# Tuning a minibinder against a PadR family regulator

A tryptophan sits on a strand of this target, with lysine and arginine side chains nearby. The protein is a PadR family transcriptional regulator from Planctomycetota, possibly just one domain of it, and its partner here is a 70-residue helical minibinder. All structures and binding effects below come from computation, and none is measured.

Target sequence: MARRPAFDLIHGATDLLVLSILADGRAYGYAITKQLAARSEGAVRLTPGVLYPLLHKLEKQGLLLSSWETVQAEGNEDGRGRKRKWYRLSAKGRRRLEQRAAAHRAYQAVIESFLPRPKEEAG

Starting binder: SRYFNDEEMHDFIDRIIQFHYEGKKDKLIKAILKNIDKLSPEYREYFIRYLRENYDEGDKDIQEVIKKLQ

Predicted starting complex, target first:
């Protein structure tokens, strides 16, 4: 059975979306999933099982930088000492995002040149 | 008493990953076992894969955790 056509034609689309979220600012994993869902109106929802291996891969490739920061509690000792791993784009990551976005747009333009246009039905 | 919600799950994953990077295997094991009933089948499978990728197959303490996650 054929997989979803867009993903078959565009390898690594999930990494492009994650890089795009991080171009707007650093984030931890939960925030990344929330921003993906918000920007896609729910169409893109990554589970931790997909997200964290992807983040690890991107970090190993030098595309992300990370640090551990203590989660602030509002005077509440619950959760004191908890840490979250924050991610941000490296300079290499920003260049990769630009390259991948350009490649994606070029690929999309080729595909669009073959598709029937919604408003151009032949009489 | 019920499964972790999304935010709790992300915090828990970060804690487990942190224990691993700090070399605190015993705390990692205890944390997983203490919270095993709060992990959905999807997240149990995630942790099984995580443990297999990060610990030797001969590590009997880790293998027992994997069995309990299954």
């Amino acid at each position: 059975m054929a997989r979803r056509p867009a993903f078959d034609l565009i390898h690594g689309a999930t990494d492009l979306l994650v890089l795009s979220i991080l171009a707007d600012g650093r984030a931890y994993g939960y925030a990344i999933t929330k921003q993906l869902a918000a920007r896609s109106e729910g169409a893109v929802r990554l589970t931790p099982g997909v997200l964290y291996p992807l983040l690890h891969k991107l970090e190993k490739q030098g595309l992300l930088l990370s640090s551990w920061e203590t989660v602030q509690a509002e005077g509440n000792e619950d959760g004191r000492g908890r840490k979250r791993k924050w991610y941000r784009l490296s300079a290499k990551g920003r260049r990769r995002l630009e390259q991948r976005a350009a490649a994606h747009r070029a690929y999309q333009a080729v595909i669009e040149s073959f598709l029937p246009r919604p408003k151009e039905e032949a009489g | 008493s019920r499964y972790f919600n999304d935010e709790e799950m992300h915090d828990f994953i970060d804690r487990i990953i942190q224990f691993h990077y700090e070399g605190k295997k015993d705390k990692l094991i205890k944390a997983i076992l203490k919270n095993i009933d709060k992990l959905s089948p999807e997240y149990r499978e995630y942790f099984i894969r995580y443990l297999r990728e990060n610990y030797d197959e001969g590590d009997k303490d880790i293998q027992e955790v994997i069995k309990k996650l299954q």

The binder's first helix spans the site. Its Glu7, Met9, His10 and Ile13 meet a patch formed by the target's Gly29, Tyr30, Pro48 and Tyr52. Farther along, binder Ile17, Gln18 and Tyr21 rest on the target's tryptophan, Trp68, while Glu7 and Asp11 pair with target Arg84. From the third helix, binder Tyr43 and Tyr46 cover target Pro48, Gly49, Tyr52 and Pro53.

Each candidate is built from the best design so far and compared with it. Mutations are always in the binder.

## Glu42Asp

Summary for Glu42Asp: a neutral change in predicted binding. Binder Glu42 hydrogen bonds to Thr47 in a target loop, whereas the shorter aspartate finds no lasting partner. That bond appears dispensable, and the starting design stays in place.

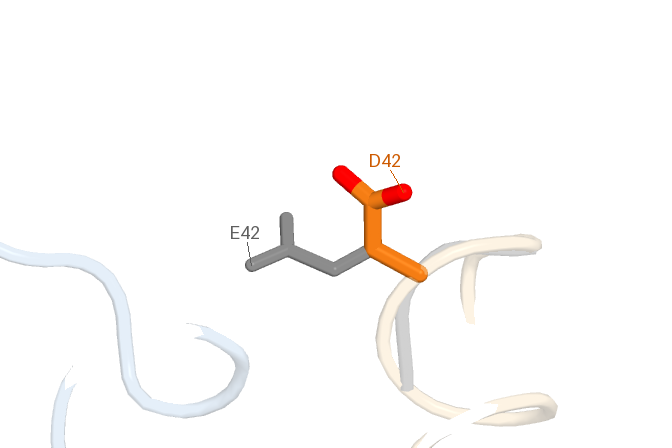
Glu42Asp, with the old binder laid onto the new pose, the old side chain in gray and the new in orange; target residues, blue in these close-ups, are too distant to be drawn. Only one of the repeated predictions is pictured each time, with dashes for its possible hydrogen bonds; the description keeps to bonds found in a majority of the models.

## Glu7Asp

Predicted binding to the target under Glu7Asp is preserved. The aspartate gives up the salt bridge to target Arg84, but still lies against target Tyr30 and now hydrogen bonds to it. Elsewhere, binder Asp6 gains contact with target Pro48, while binder His10 and Glu42 lose some of their interactions. The gains and losses seem to cancel, and Glu7 stays.

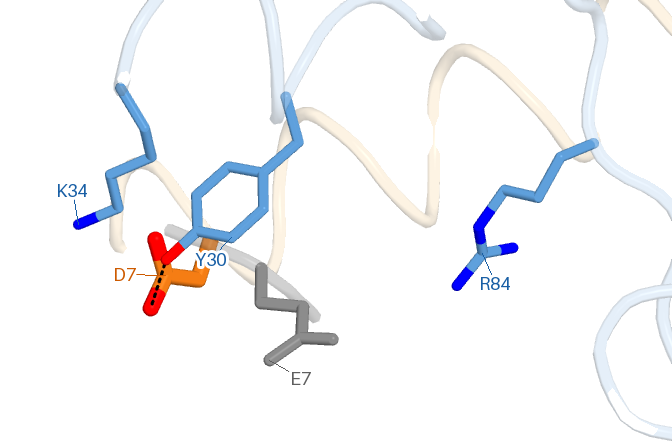
Glu7Asp beside target Tyr30, Lys34 and Arg84.

## Tyr21Glu

On this prediction, Tyr21Glu would make binding much stronger. The tyrosine only rests against target Trp68. Glutamate keeps that contact, adds a hydrogen bond to the tryptophan and forms a salt bridge with target Lys85.

An aromatic neighbor need not call for an aromatic partner. Tryptophan has a ring NH to donate, and with a lysine close by, a carboxylate can probably satisfy both. This candidate becomes the best design so far.

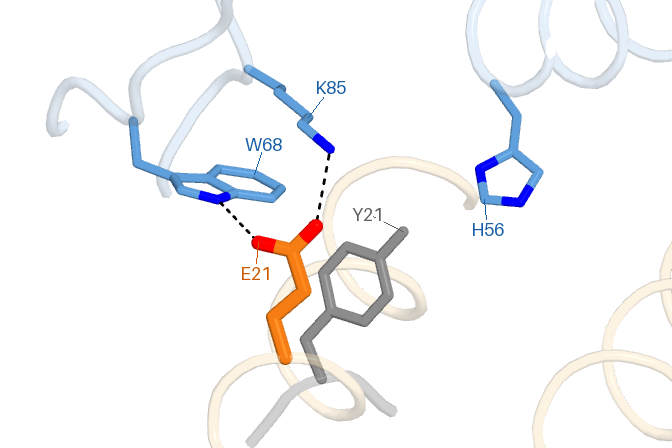
Tyr21Glu with target His56, Trp68 and Lys85.

## Glu7Val/Ile17Lys

As for Glu7Val/Ile17Lys, the binder is predicted to end up binding worse. Val7 still touches target Tyr30. Lys17 keeps the contact with target Trp68 and hydrogen bonds to target Tyr87, but brings a positive charge close to target Lys85.

Repulsion there, or the loss of the acid at position 7, may outweigh the gains, which include new contacts from the binder's third helix. Neither mutation is kept.

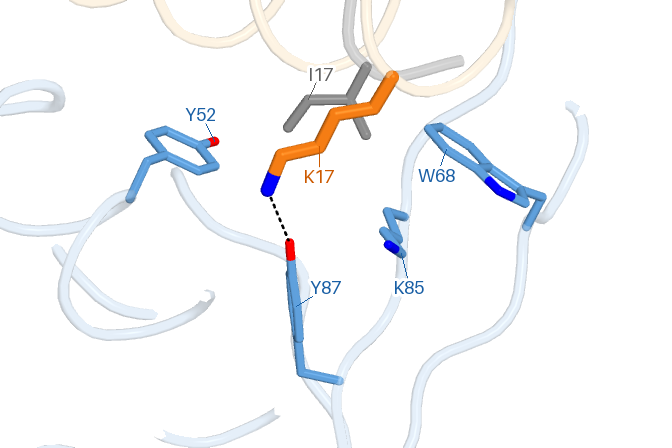
Ile17Lys among target Tyr52, Trp68, Lys85 and Tyr87.

## His10Leu/Glu21Asp/Lys24Val

Here His10Leu/Glu21Asp/Lys24Val sharply lowers predicted binding. Leucine still fits against target Tyr30, Pro48 and Tyr52, but cannot make the histidine's hydrogen bonds to Tyr52 and the Tyr30 backbone. Asp21, a carbon shorter than glutamate, only grazes target Trp68 and Lys85. Position 24, in a binder loop, has no persistent contact either way.

Polar interactions vanish at both ends of the helix, so the cost cannot be assigned to one mutation. The candidate is dropped.

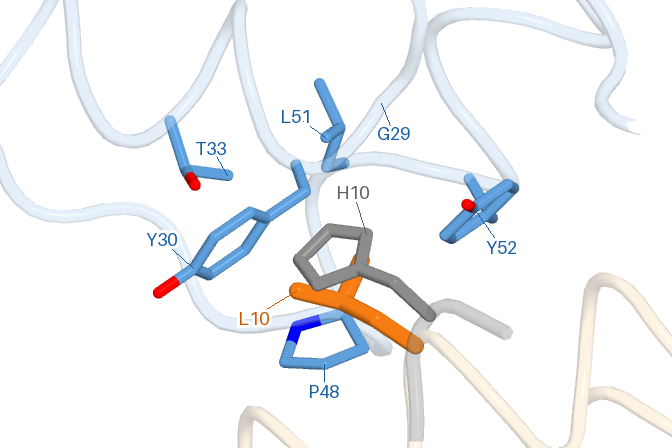
His10Leu near target Gly29, Tyr30, Pro48 and Tyr52.

## Glu7Arg/Glu22Leu

Summary for Glu7Arg/Glu22Leu: a large predicted setback. Modelling gives no reliable placement for this binder, so its contacts cannot be read. Beforehand, binder Glu7 lies against target Tyr30 and Glu22 has no regular partner. Removing acids and adding an arginine plausibly suits this basic surface poorly, and both glutamates stay.

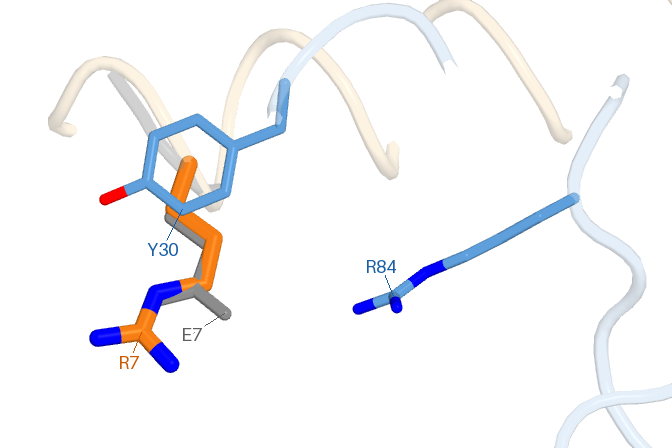
Glu7Arg laid onto the earlier design's pose, with target Tyr30 and Arg84.

## Asp11Val

Modelled binding to the target under Asp11Val is severely impaired, and the binder's position becomes uncertain. The aspartate forms salt bridges with target Arg82 and Arg84, which valine cannot do. Valine is also less comfortable in a helix's backbone geometry than many hydrophobic residues, but lost charge pairing is the likelier cause. Since this mutation comes alone, it is direct evidence for the value of Asp11, which is retained.

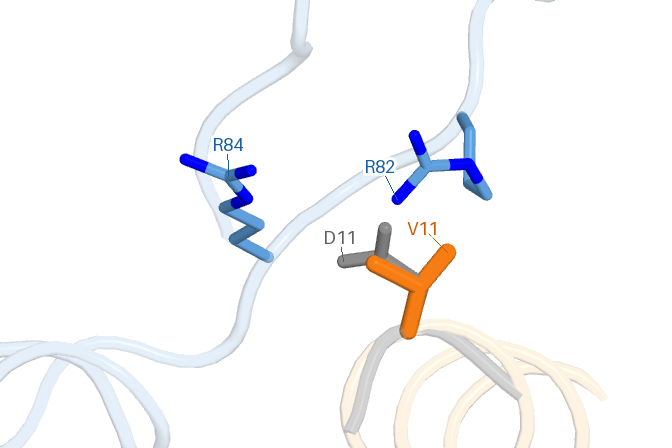
Asp11Val laid onto the earlier design's pose, facing target Arg82 and Arg84.

## Glu21His/Glu22Asp/Tyr43Phe

On this prediction, Glu21His/Glu22Asp/Tyr43Phe would make binding weaker. His21 leans on target Trp68 without the glutamate's hydrogen bond or its salt bridge to target Lys85. Asp22 merely brushes target Lys83, and Phe43 covers target Pro48 as the tyrosine does.

Binder Asp14, which in the best design so far touches target Trp68 and hydrogen bonds to the Lys85 backbone, also loses its hold. A looser grip on the strands is a reasonable explanation, and the candidate is set aside.

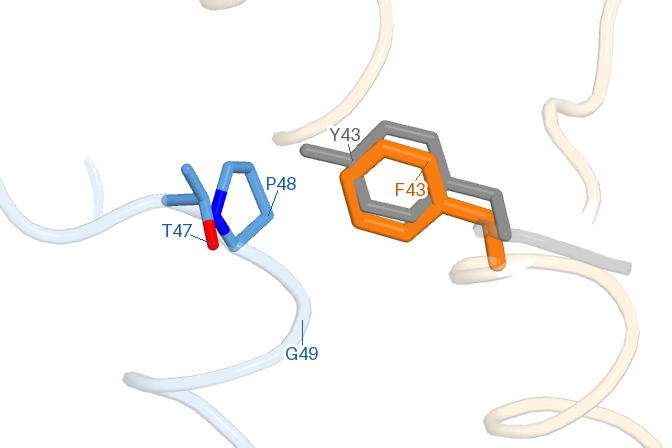
Tyr43Phe next to target Thr47, Pro48 and Gly49.

## Asp6Gly/Ile13His/Tyr43Phe

As for Asp6Gly/Ile13His/Tyr43Phe, the binder is expected to bind about as well as before. Position 6 goes from no stable contact to a glancing one with target Tyr30. His13 keeps the isoleucine's contact with target Tyr52 but loses target Pro48, which Phe43 still covers.

These positions seem to have some latitude, and the result suggests that Tyr43Phe is not the main problem in the preceding candidate. Nothing is carried forward.

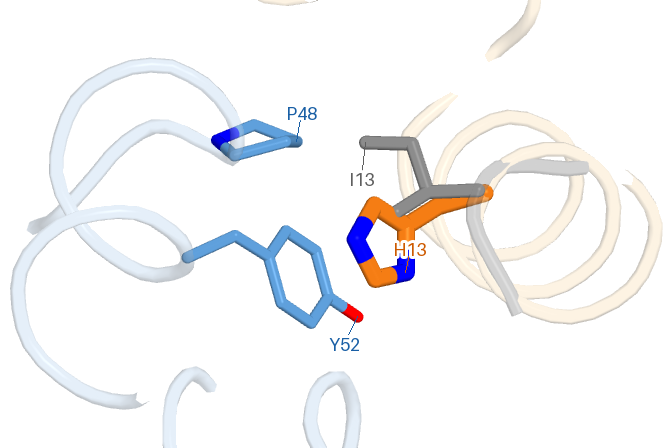
Ile13His with target Pro48 and Tyr52.

## Glu7Asn/Asp14Thr

Here Glu7Asn/Asp14Thr lowers computed binding steeply, leaving no trustworthy model of the complex. Both mutations remove a negative charge, one beside target Tyr30 and the other where the binder meets target Trp68 and the Lys85 backbone. Neutral polar groups may be poor substitutes near so many basic residues, though either mutation could dominate. Both are discarded.

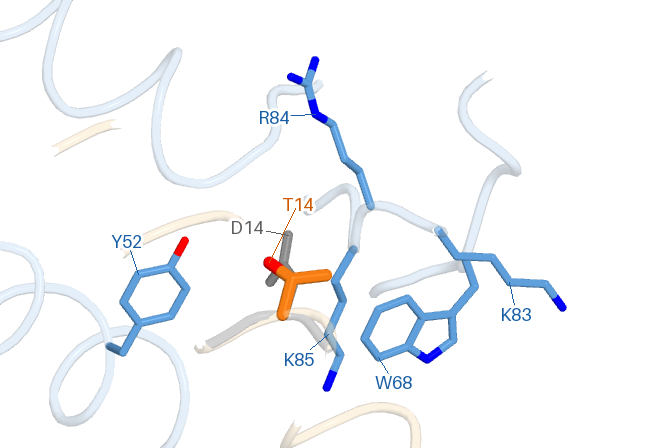
Asp14Thr laid onto the earlier design's pose, near target Tyr52, Trp68, Arg84 and Lys85.

## Glu22Trp/Tyr46Leu

Summary for Glu22Trp/Tyr46Leu: a major setback in predicted binding, with no dependable bound arrangement. Binder Tyr46 lies across target Gly49, Tyr52 and Pro53. Glycine and proline offer a shallow surface that suits a flat ring, and a branched leucine may cover it poorly. However, the bulky Trp22 also replaces an acid and could share the blame. The candidate goes no further.

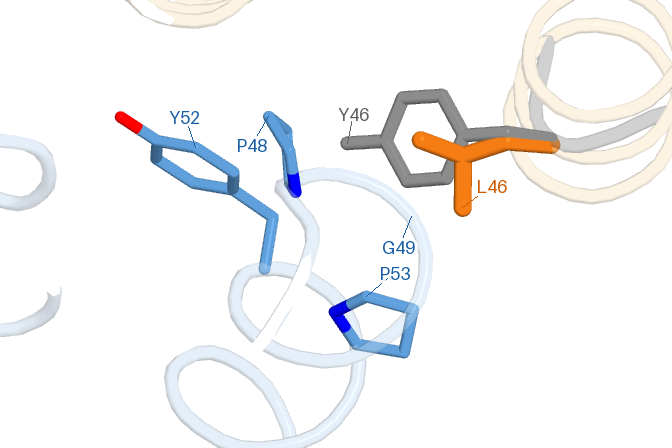
Tyr46Leu laid onto the earlier design's pose, over target Pro48, Gly49, Tyr52 and Pro53.

## Asp14Glu/Ile17Thr/Glu22Gln

Predicted binding to the target under Asp14Glu/Ile17Thr/Glu22Gln is improved. The longer Glu14 stays on target Trp68 and reaches target Tyr52, hydrogen bonding there instead of to the Lys85 backbone. Thr17 still touches Trp68, and Gln22 remains without a steady partner. Binder Tyr43 gains a hydrogen bond to the backbone of target Gly49.

Extra reach at position 14, with the charge intact, is a plausible source of the gain, but it is not tested alone. All three mutations enter the best design so far.

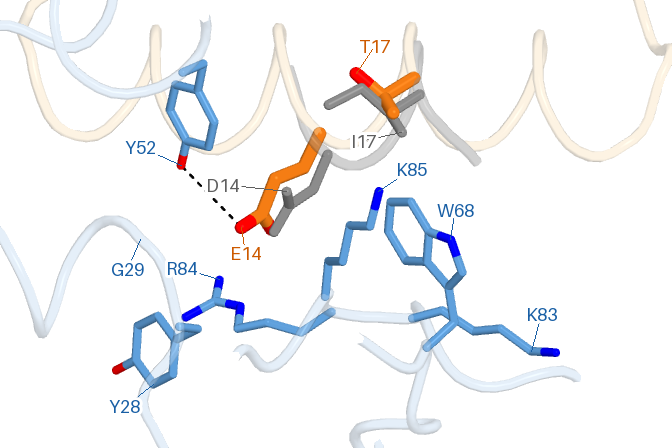
Asp14Glu and Ile17Thr with target Tyr52, Trp68, Arg84 and Lys85.

## Glu14Arg/Gln18His

On this prediction, Glu14Arg/Gln18His would make binding far weaker. His18 touches target Trp68 and Lys83, just as the glutamine does. Arg14 loses target Tyr52 and, despite a hydrogen bond to the target's Lys83 backbone, puts its positive charge beside target Arg84. Binder Asp11 also loses its salt bridge to that arginine. The charge reversal is the likelier culprit, and neither mutation is adopted.

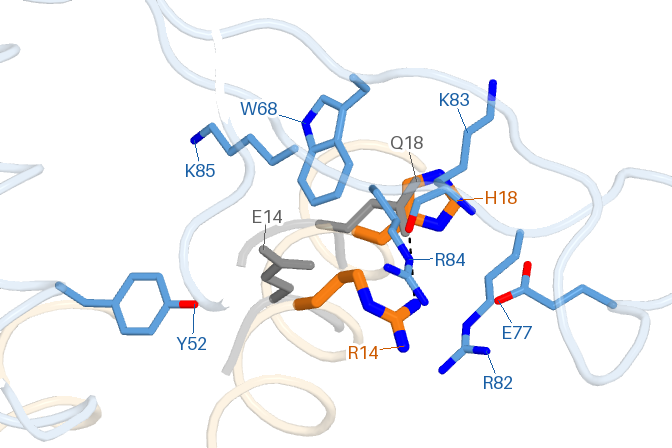
Glu14Arg and Gln18His near target Trp68, Lys83, Arg84 and Lys85.

## Thr17Ile/His20Arg

As for Thr17Ile/His20Arg, the modelled binder ends up binding better. The restored isoleucine offers target Trp68 more hydrophobic surface than threonine, while position 20 makes no consistent contact as either residue. Binder Glu14 trades its hydrogen bond to target Tyr52 for one to the Lys85 backbone and settles against target Arg84.

Better packing may help, but the contacts do not show what Arg20 contributes. This pair is carried forward as the best design so far.

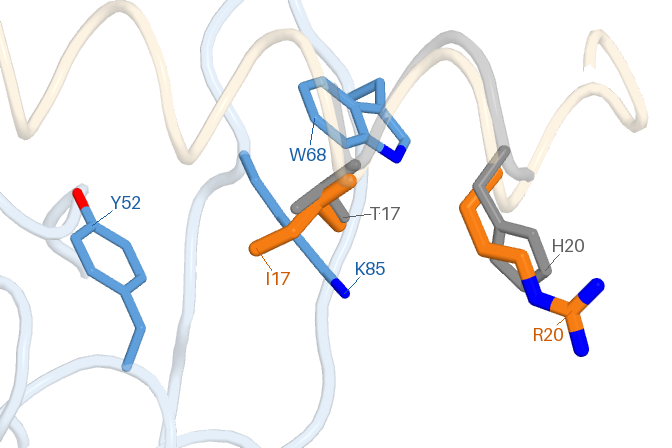
Thr17Ile and His20Arg with target Tyr52, Trp68 and Lys85.

## Glu7Phe/Asp11Glu/Glu14Lys

Here Glu7Phe/Asp11Glu/Glu14Lys greatly lowers predicted binding, and no convincing pose emerges. In the best design so far, binder Asp11 and Glu14 both form salt bridges with target Arg84. This candidate lengthens one acid, reverses the other's charge and removes the acid beside target Tyr30. Repulsion from Lys14 would fit the earlier arginine result, but Glu11 cannot be judged in this company. The candidate is dropped.

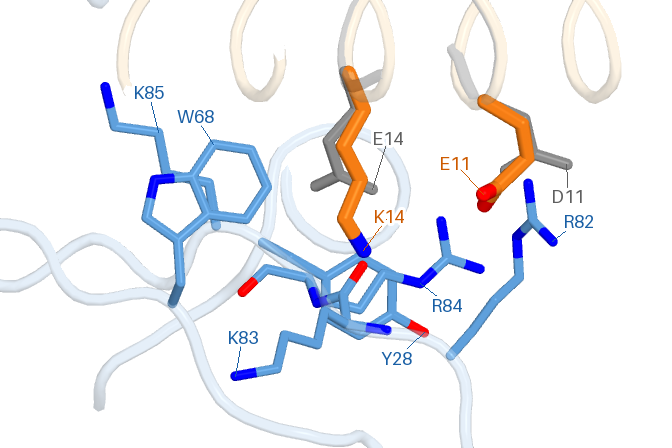
Glu14Lys and Asp11Glu laid onto the earlier design's pose, by target Trp68, Arg82, Arg84 and Lys85.

## Glu7Phe/Glu14Tyr/Tyr46His

Summary for Glu7Phe/Glu14Tyr/Tyr46His: a large setback in computed binding. Again the binder cannot be placed with confidence. Aromatic rings replace the acids near target Tyr30 and Arg84, and a smaller, more polar ring replaces the tyrosine over target Gly49 and Pro53. Any ring stacking on offer apparently fails to compensate, and none of these mutations is kept.

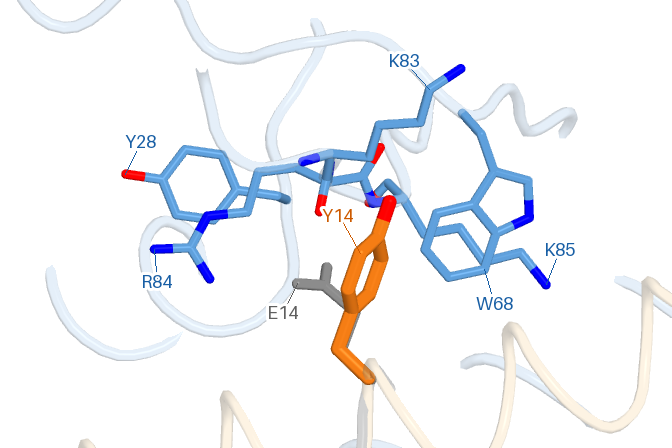
Glu14Tyr laid onto the earlier design's pose, near target Trp68, Lys83, Arg84 and Lys85.

## Met9His/His10Tyr/Gln18Ile

Expected binding to the target under Met9His/His10Tyr/Gln18Ile is preserved, although the binder shifts. His9 loses the methionine's contact with target Pro48. Tyr10 keeps target Tyr30, Pro48 and Tyr52, adds Thr33, and hydrogen bonds to Tyr52 through its own backbone. Ile18 touches target His56 as well as Trp68.

Binder Asp6 and Glu7 pick up target Tyr30 and Tyr28 respectively, while binder Glu14 lets go of target Arg84 and Lys85. The exchange looks even, so the best design so far stands.

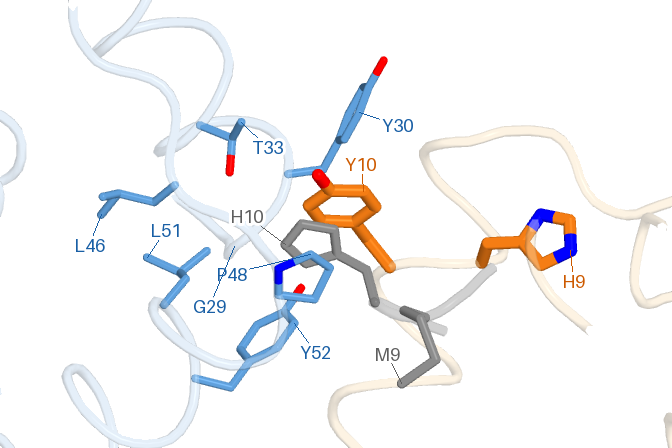
His10Tyr and Met9His with target Tyr30, Thr33, Pro48 and Tyr52.

## The final design

The best design overall comes from the Thr17Ile/His20Arg candidate and differs from the start by Asp14Glu/His20Arg/Tyr21Glu/Glu22Gln. It is predicted to bind far better than the starting binder, with a confidently modelled interface.

Final binder: SRYFNDEEMHDFIERIIQFREQGKKDKLIKAILKNIDKLSPEYREYFIRYLRENYDEGDKDIQEVIKKLQ

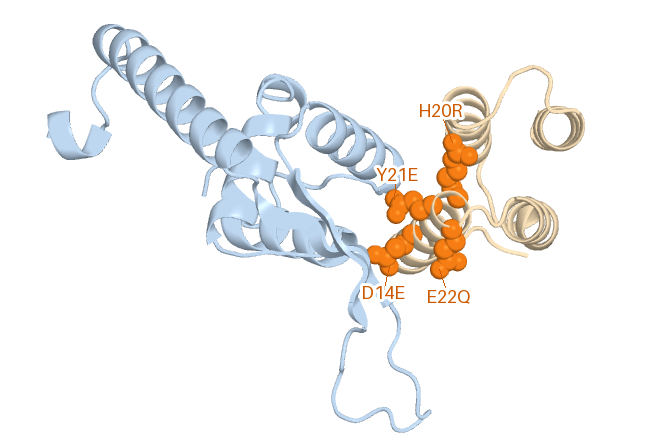
The final complex, with the target in pale blue, the binder in pale orange and the side chains that differ from the start as orange spheres.

## What this target wants

The predictions favor acids along the binder's first helix, facing the target's basic strands. The clearest cases, each tested alone, are Glu21, which engages target Trp68 and Lys85, and Asp11, which pairs with target Arg84. Glu14 joins that network, and position 7 accepts glutamate or aspartate, though evidence for needing acids at these two positions comes from combined mutations.

Around those charges, the models favor hydrophobic Ile17 on target Trp68, histidine or possibly tyrosine at position 10 among target Tyr30, Pro48 and Tyr52, and aromatic rings at 43 and 46 over target Pro48, Gly49 and Pro53. Binder positions 6, 9, 13, 18 and 42 appear more forgiving.

The changes to avoid, by these predictions, are positive charges at binder positions 7, 14 or 17, loss of the acids at 7, 11, 14 or 21, and probably a shorter acid at 21 or a smaller side chain at 46.